# Recognizing a helical face of a streptococcal enzyme IIA

A helical protein surface poses a mixed chemical problem: a partner must cover exposed hydrocarbon while accommodating the polar and charged groups beside it. Here that surface belongs to the putative cellobiose-specific PTS enzyme IIA of Streptococcus, and the partner is a 91-residue minibinder. All structures and binding effects are computed, not measured, and may be mistaken.

Target sequence: MNDIQMASFKIISAVGTAKSYYIEAIRFSENGEFEKAQENMEKGKESYKEGHEVHFKLIQEEAGGGNQDVTVLLVHAEDQLMSTETIQLLAEKMINANKRLYKLENK

Starting binder: SSPAEEEKEEKELKKKLEETVDALIKRYEEEVKGEPLSPEERELFKDVVRGLLEEHLARAKLLHPKASIKEQLEEAAAEAFEEFVETLAAQ

The two are predicted to dock like this:
Amino acid sequence: MNDIQMASFKIISAVGTAKSYYIEAIRFSENGEFEKAQENMEKGKESYKEGHEVHFKLIQEEAGGGNQDVTVLLVHAEDQLMSTETIQLLAEKMINANKRLYKLENK
Amino acid sequence: SSPAEEEKEEKELKKKLEETVDALIKRYEEEVKGEPLSPEERELFKDVVRGLLEEHLARAKLLHPKASIKEQLEEAAAEAFEEFVETLAAQ
């Protein structure tokens, strides 16, 4: 297994965990559990950071004169990084919307 | 639920998730690869499958909140396995 394959799998693993946390945060906010929603957002950001750091090291090795082929697996890993950033943004927005809805339903 | 009950439920779910990861890896070895993974590959692929399983379980809970945890986990396992195979088939 080469370094690009290993980095790609590590990225996919870390952002899978991050997406799980962000999606759970949405679910907790739907149930009015906003403290748990915030905790999950923070854990998601930590897991995302891990994947991003693996990707950043790969970019640094390329810039350092390494010649690495673009692989389909790496493209998938990068797509997962970007989709996770989008899910994070949407989760934050949905949690805020759920806070407003919760106030209206429980007034 | 009390904090103690929540802790117990979380530990039990985590154990069940690991059992599911092991089963999916065994299924991959038997049905897709046709041979055992090396020890290094096995640990890496378990990490990947765990992330996918966690994500799909969160999705199943969000999309099907009235389904049982057993049903949600079964759906998550199926989705995680399908995505895992598709990702590796892109190699």

The binder's second helix runs from target Met1 and Phe9, past Ser13 and Lys19, to Ile23 and Arg27, while its third helix ends near target Val72. Each mutant is compared with the parent, the best design so far, and its replacements are carried forward only where stated.

## 1. Glu83→Asn

Binder Glu83, in helix 3, only grazes target Gln80. Per the calculation, Glu83→Asn appears to compromise binding severely. No reliable binding geometry emerges, and the marginal original contact does not explain so large an effect. Asparagine's low helix propensity may contribute.

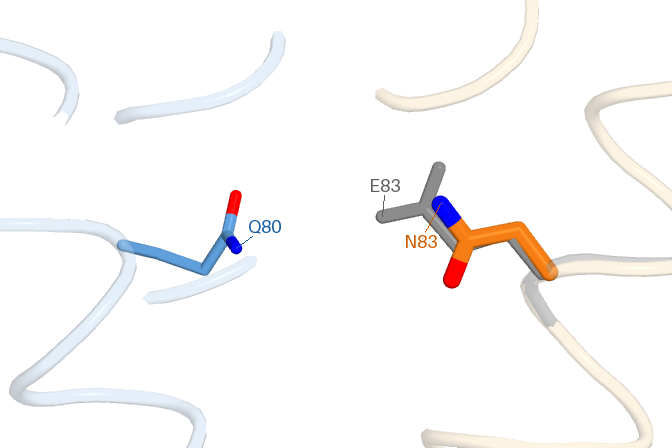
Glu83→Asn overlaid on the parent's pose near target Gln80, with the old side chain gray, the new one orange and the target residue blue. Each close-up shows one of several predicted models, with close polar atoms joined by dashes; the description keeps to bonds found in a majority of the models.

## 2. Phe45→Gln and Leu62→Ala

In binder helix 2, Phe45 rests against target Met1 and Phe9, and Leu62 against target Ile23, Ile26 and Arg27. Swap in glutamine and alanine, respectively, and predicted binding ends up far weaker. The mutant cannot be placed with confidence. Loss of hydrophobic cover at two separate patches is a likely cause, though the two effects cannot be separated.

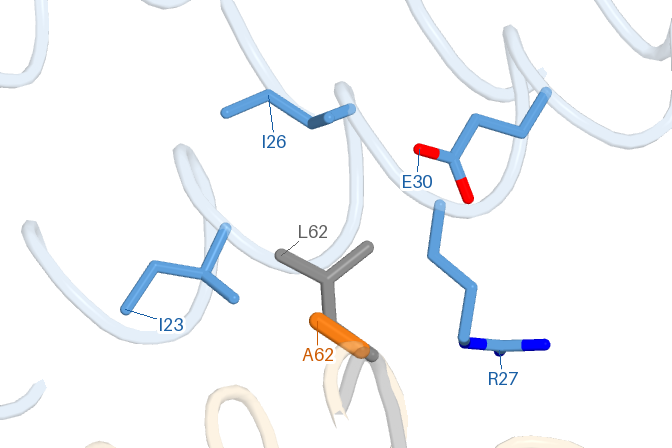
Leu62→Ala overlaid on the parent's pose, with target Ile23, Ile26, Arg27 and Glu30.

## 3. Leu62→Arg

Binder Leu62, which covers target Ile23, Ile26 and Arg27, now changes alone. Computed affinity following Leu62→Arg turns out much lower, with no dependable arrangement of the complex. A positive charge probably suits neither the isoleucines nor the target's arginine.

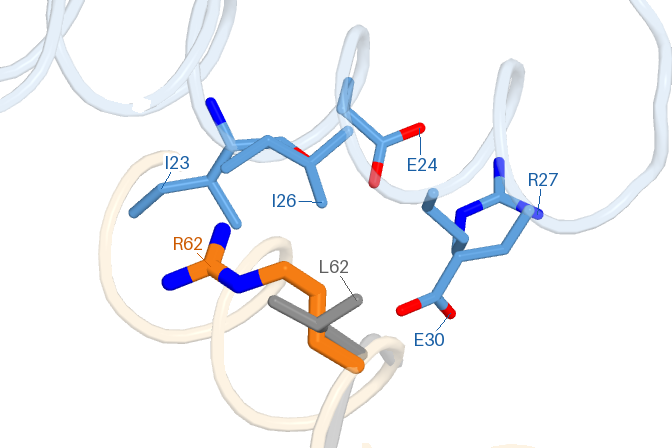
Leu62→Arg overlaid on the parent's pose, with target Ile23, Ile26 and Arg27.

## 4. Thr87→Leu

Binder Thr87, in helix 3, scarcely reaches target Ile12 and Leu73. According to the structural model, Thr87→Leu increases binding, and this mutant becomes the parent. Leucine settles against target Ile12 and His76, while binder Gln91 gives up its hydrogen bond to target Gln5 and its contact with Leu73. The added nonpolar burial apparently outweighs those losses.

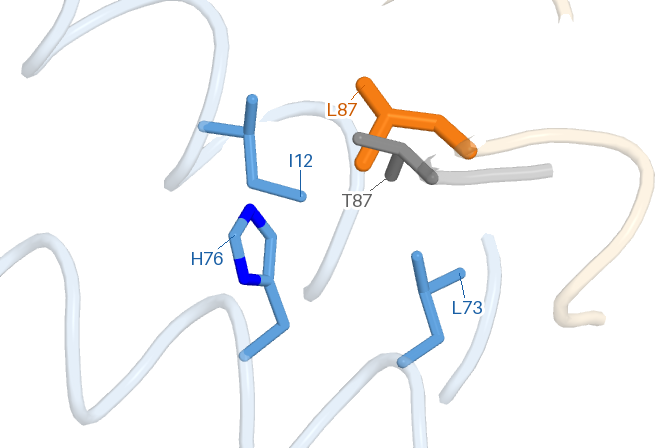
Thr87→Leu with target Ile12, Leu73 and His76.

## 5. Lys61→Arg

In the parent's helix 2, Lys61 forms a salt bridge with target Glu24 and lies against the similarly charged target Arg27. Per the prediction, Lys61→Arg appears to boost binding, and it is carried forward. Arginine keeps the same partners, so the contacts alone do not explain the gain. Its flat guanidinium group, with a delocalized charge, may sit more comfortably against another arginine.

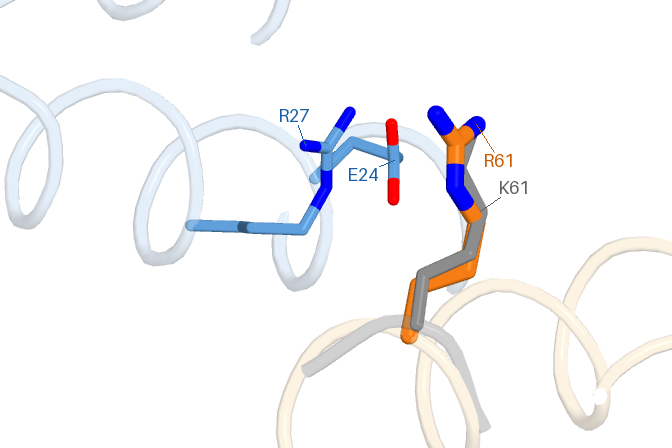
Lys61→Arg with target Glu24 and Arg27.

## 6. Glu55→Asp and Ala58→Arg

In binder helix 2, Glu55 lies along target Lys19 and pairs with its charge, while Ala58 nestles among target Ser20, Ile23 and Glu24. Swap in aspartate and arginine, respectively, and the mutant is expected to be a far weaker binder.

Asp55 keeps the salt bridge but loses the packing, and Arg58 touches target Ile23 while bringing positive charge near Lys19. The binder shifts, gaining helix 1 salt bridges to target Glu24 and Arg27 but losing contacts to Met1, Ser13 and Lys36. Crowding at position 58 is plausible, although the shorter acid may also matter.

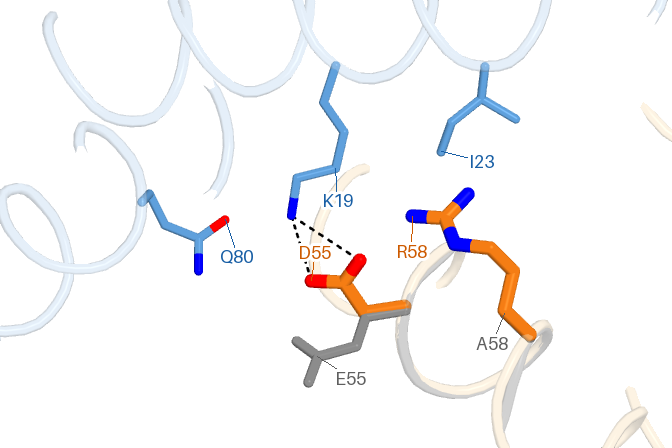
Ala58→Arg and Glu55→Asp with target Lys19, Ile23 and Gln80, the parent overlaid on the mutant's pose.

## 7. Ala58→Ile

Binder Ala58 presents just a methyl group to target Ser20, Ile23 and Glu24. Predicted affinity following Ala58→Ile turns out far lower, and no convincing complex forms. Together with the arginine-bearing mutant, this suggests that the helices approach too closely here for a bulky side chain, whatever its polarity.

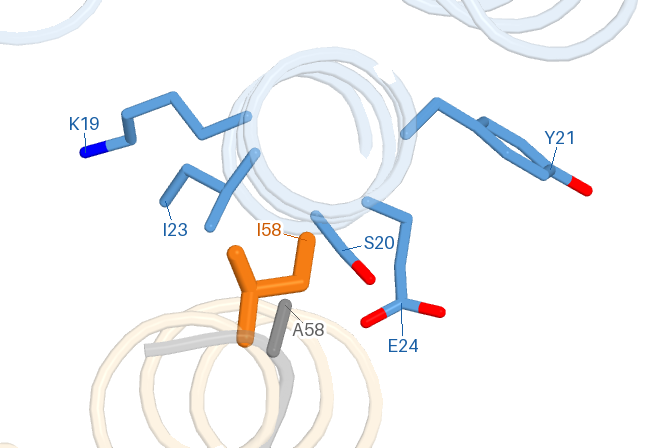
Ala58→Ile overlaid on the parent's pose, with target Ser20, Ile23 and Glu24.

## 8. Asp47→Ser and Leu87→Lys

Binder Asp47, in helix 2, shares a backbone hydrogen bond with target Ser13, and binder Leu87 covers target Ile12 and His76. According to the model, Asp47→Ser with Leu87→Lys decreases binding. Serine preserves the hydrogen bond, but lysine finds no lasting partner. Binder Leu88 leaves target Phe9 for Ile12 and His76, and binder Gln91 meets target Val72. Losing the leucine seems the likelier cause, although neither replacement is tested alone.

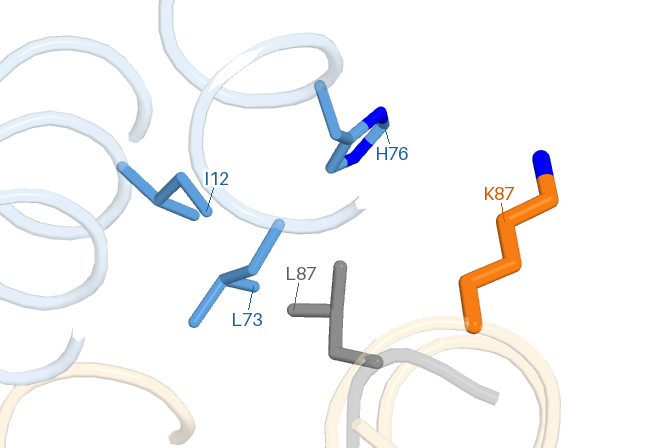
Leu87→Lys with target Ile12, Leu73 and His76.

## 9. Leu44→Tyr

Leu44, in the parent's helix 2, contacts target Met1, Met6 and Phe9. Per the calculation, Leu44→Tyr appears to compromise binding. Tyrosine retains both methionines but trades Phe9 for target Lys10. Binder Phe45 also loses target Met1, though binder Ala90 gains target Val72. The rigid phenol probably fits this nonpolar cluster less snugly than leucine.

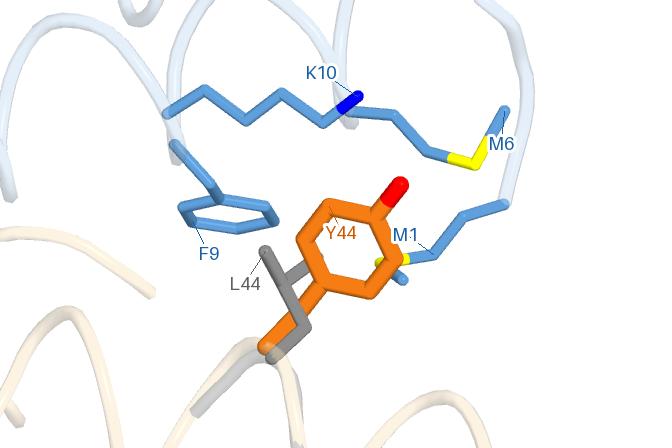
Leu44→Tyr with target Met1, Met6, Phe9 and Lys10.

## 10. Phe45→Leu

Binder Phe45 spans target Met1 and Phe9. Swap in leucine and the mutant is predicted to bind much like the parent. Leucine holds on to Phe9 alone, suggesting that nonpolar contact with that ring suffices and aromatic character is dispensable.

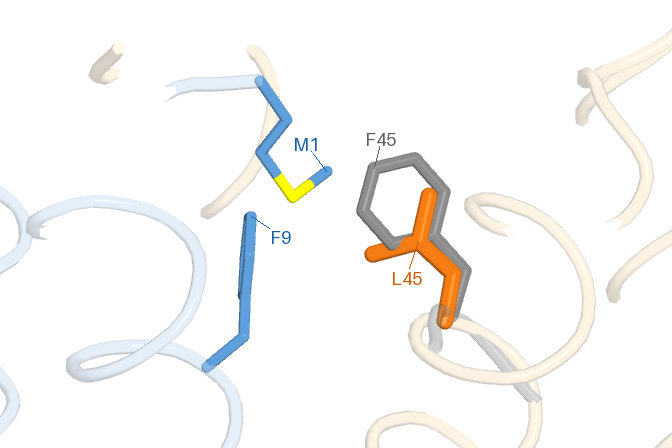
Phe45→Leu with target Met1 and Phe9.

## 11. Leu88→Met and Ala90→Leu

Near the end of binder helix 3, Leu88 leans on target Phe9, and Ala90 just brushes target Val72 and Leu73. Computed affinity following Leu88→Met and Ala90→Leu turns out higher, and both pass into the parent. Methionine maintains the Phe9 contact, while Leu90 now sits firmly against Val72 and Leu73. Better coverage of this aliphatic patch could explain the gain, but the credit belongs to the pair.

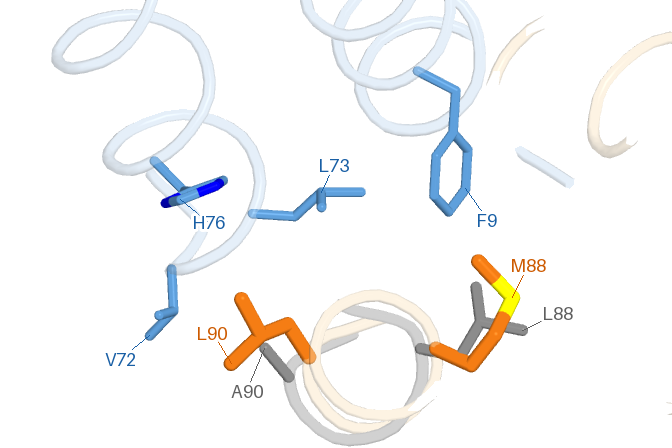
Ala90→Leu and Leu88→Met with target Phe9, Val72, Leu73 and His76.

## 12. Glu40→Gln

Binder Glu40, early in helix 2, makes glancing contact with target Met6. According to the structural model, Glu40→Gln leaves binding essentially unaffected. Glutamine is equally peripheral, so the charge here seems to matter little.

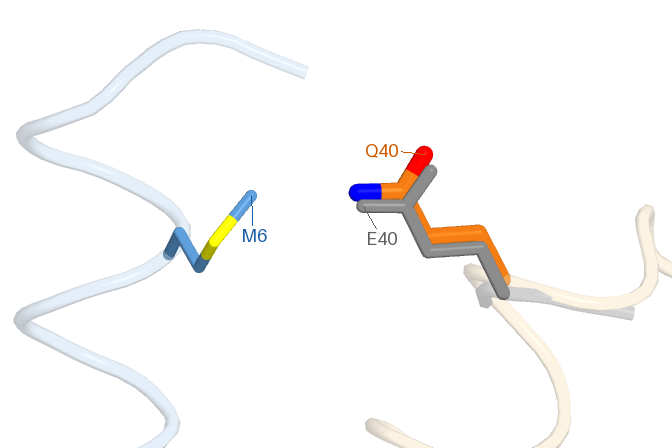
Glu40→Gln with target Met6.

## 13. Gly51→Thr

Binder Gly51, midway along helix 2, lightly touches target Ser13, Gly16 and Thr17. Per the prediction, Gly51→Thr appears to weaken binding. Threonine presses against Ser13 and Gly16, and hydrogen bonds are lost from binder Asp47 to target Ser13 and from binder Glu54 to target Thr17 and Ser20. Binder Leu44 gains target Met6, and binder Glu55 a backbone hydrogen bond with Ser20, apparently too little compensation. The added bulk may wedge the helices apart.

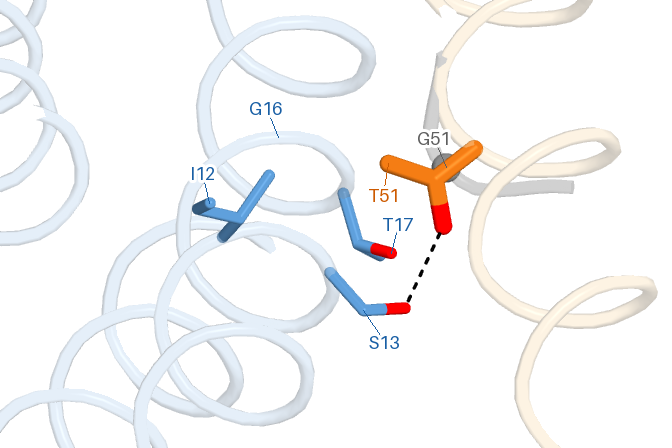
Gly51→Thr with target Ile12, Ser13, Gly16 and Thr17.

## 14. Val48→Trp

Binder Val48, in helix 2, abuts target Phe9. Swap in tryptophan and modelled binding ends up far weaker. The indole reaches target Phe9, Ile12 and Leu73, but the binder moves. Its Leu44 loses target Met1 and Phe9, and its Glu7 takes over from Glu6 in pairing with target Lys36, close to the like charge of target Glu33. The large ring probably gains its contacts at the expense of the surrounding fit.

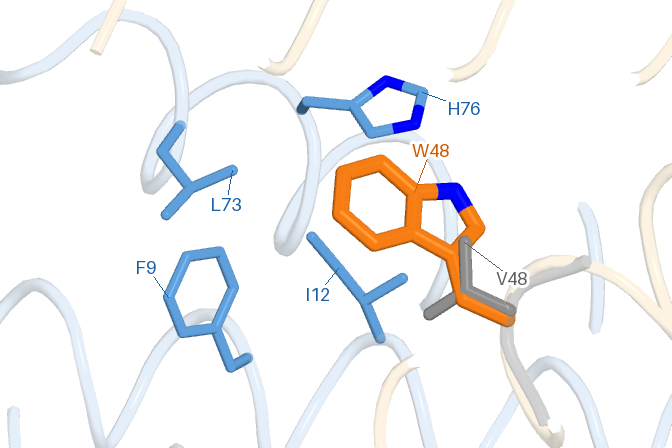
Val48→Trp with target Phe9, Ile12, Leu73 and His76, the parent overlaid on the mutant's pose.

## 15. Ala23→Asp and Phe45→Leu

Binder Ala23, in helix 1, has no persistent target contact, whereas binder Phe45 touches target Met1 and Phe9. Predicted affinity following Ala23→Asp and Phe45→Leu turns out about unchanged. Aspartate remains unengaged, leucine again keeps Phe9, and binder Glu41 and Leu44 pick up target Met1 and Met6, respectively. Since Phe45→Leu alone is neutral in the model, the aspartate probably has little effect.

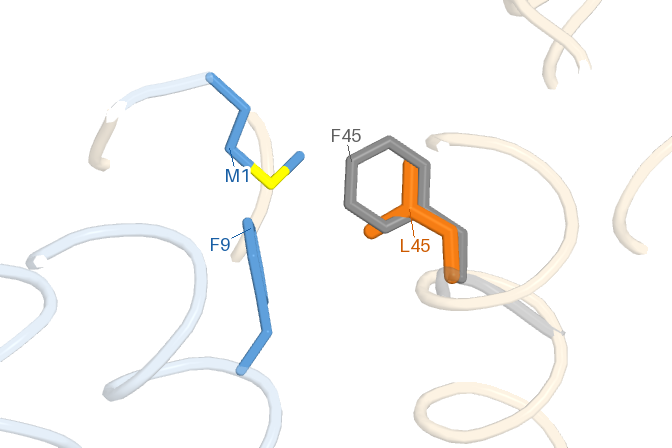
Phe45→Leu in the double mutant, with target Met1 and Phe9.

## 16. Glu55→Trp

Binder Glu55 offers target Lys19 both packing and a complementary charge. According to the model, Glu55→Trp sharply decreases binding. Tryptophan touches target Gly16, Lys19, Ile23 and Ile87, but the salt bridge disappears and binder Arg59 loses target Ile23. Broader contact seemingly cannot repay a lost ion pair and a displaced neighbor.

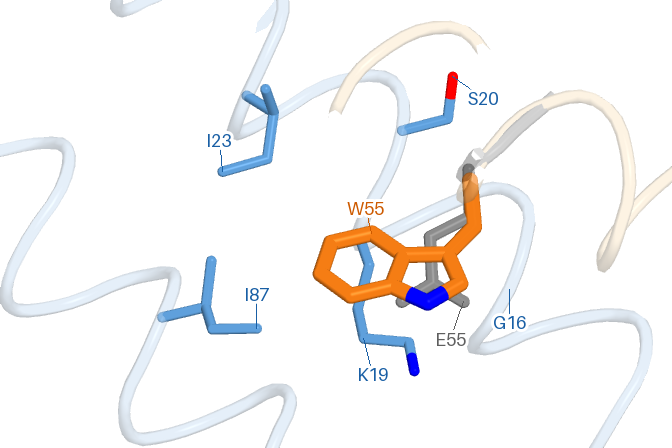
Glu55→Trp with target Gly16, Lys19, Ser20, Ile23 and Ile87.

## What the target asks of a binder

The best design carries Lys61→Arg, Thr87→Leu, Leu88→Met and Ala90→Leu. Its predicted binding is far better than that of the starting binder, and its interface is modelled with confidence.

Final binder: SSPAEEEKEEKELKKKLEETVDALIKRYEEEVKGEPLSPEERELFKDVVRGLLEEHLARARLLHPKASIKEQLEEAAAEAFEEFVELMALQ

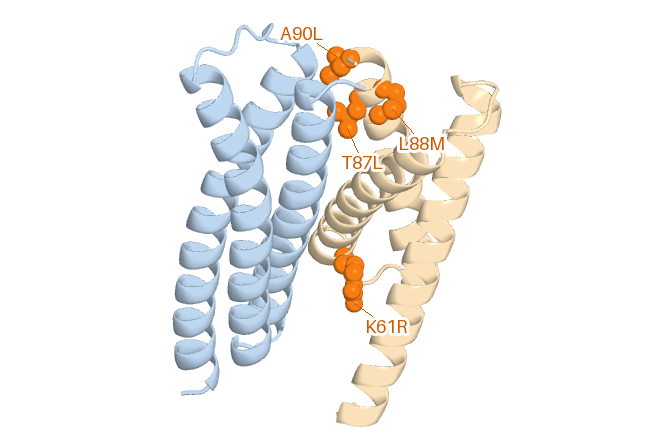
The final complex, with the target pale blue, the binder pale orange and side chains that differ from the start as orange spheres.

The predictions favor nonpolar cover at both ends of the site. Binder Leu44, Phe45, Val48 and Met88 gather around target Phe9, with leucine serving about equally at position 45. Nearby, binder Leu87 covers target Ile12 and His76, and binder Leu90 covers target Val72 and Leu73. At the other end, binder Leu62 meets target Ile23 and Ile26.

Between these patches, the predictions favor close approach and matched polarity. Binder Gly51 and Ala58 stay small, Asp47 and Glu54 supply hydrogen bonds, and Glu55 and Arg61 pair with target Lys19 and Glu24, respectively. In the binder, they argue against added bulk at positions 51 and 58, large aromatic rings at 44, 48 and 55, positive charge at 62 and probably 87, and asparagine at 83. A larger side chain appears most useful where it reaches uncovered nonpolar surface without disturbing the fit of the central helix.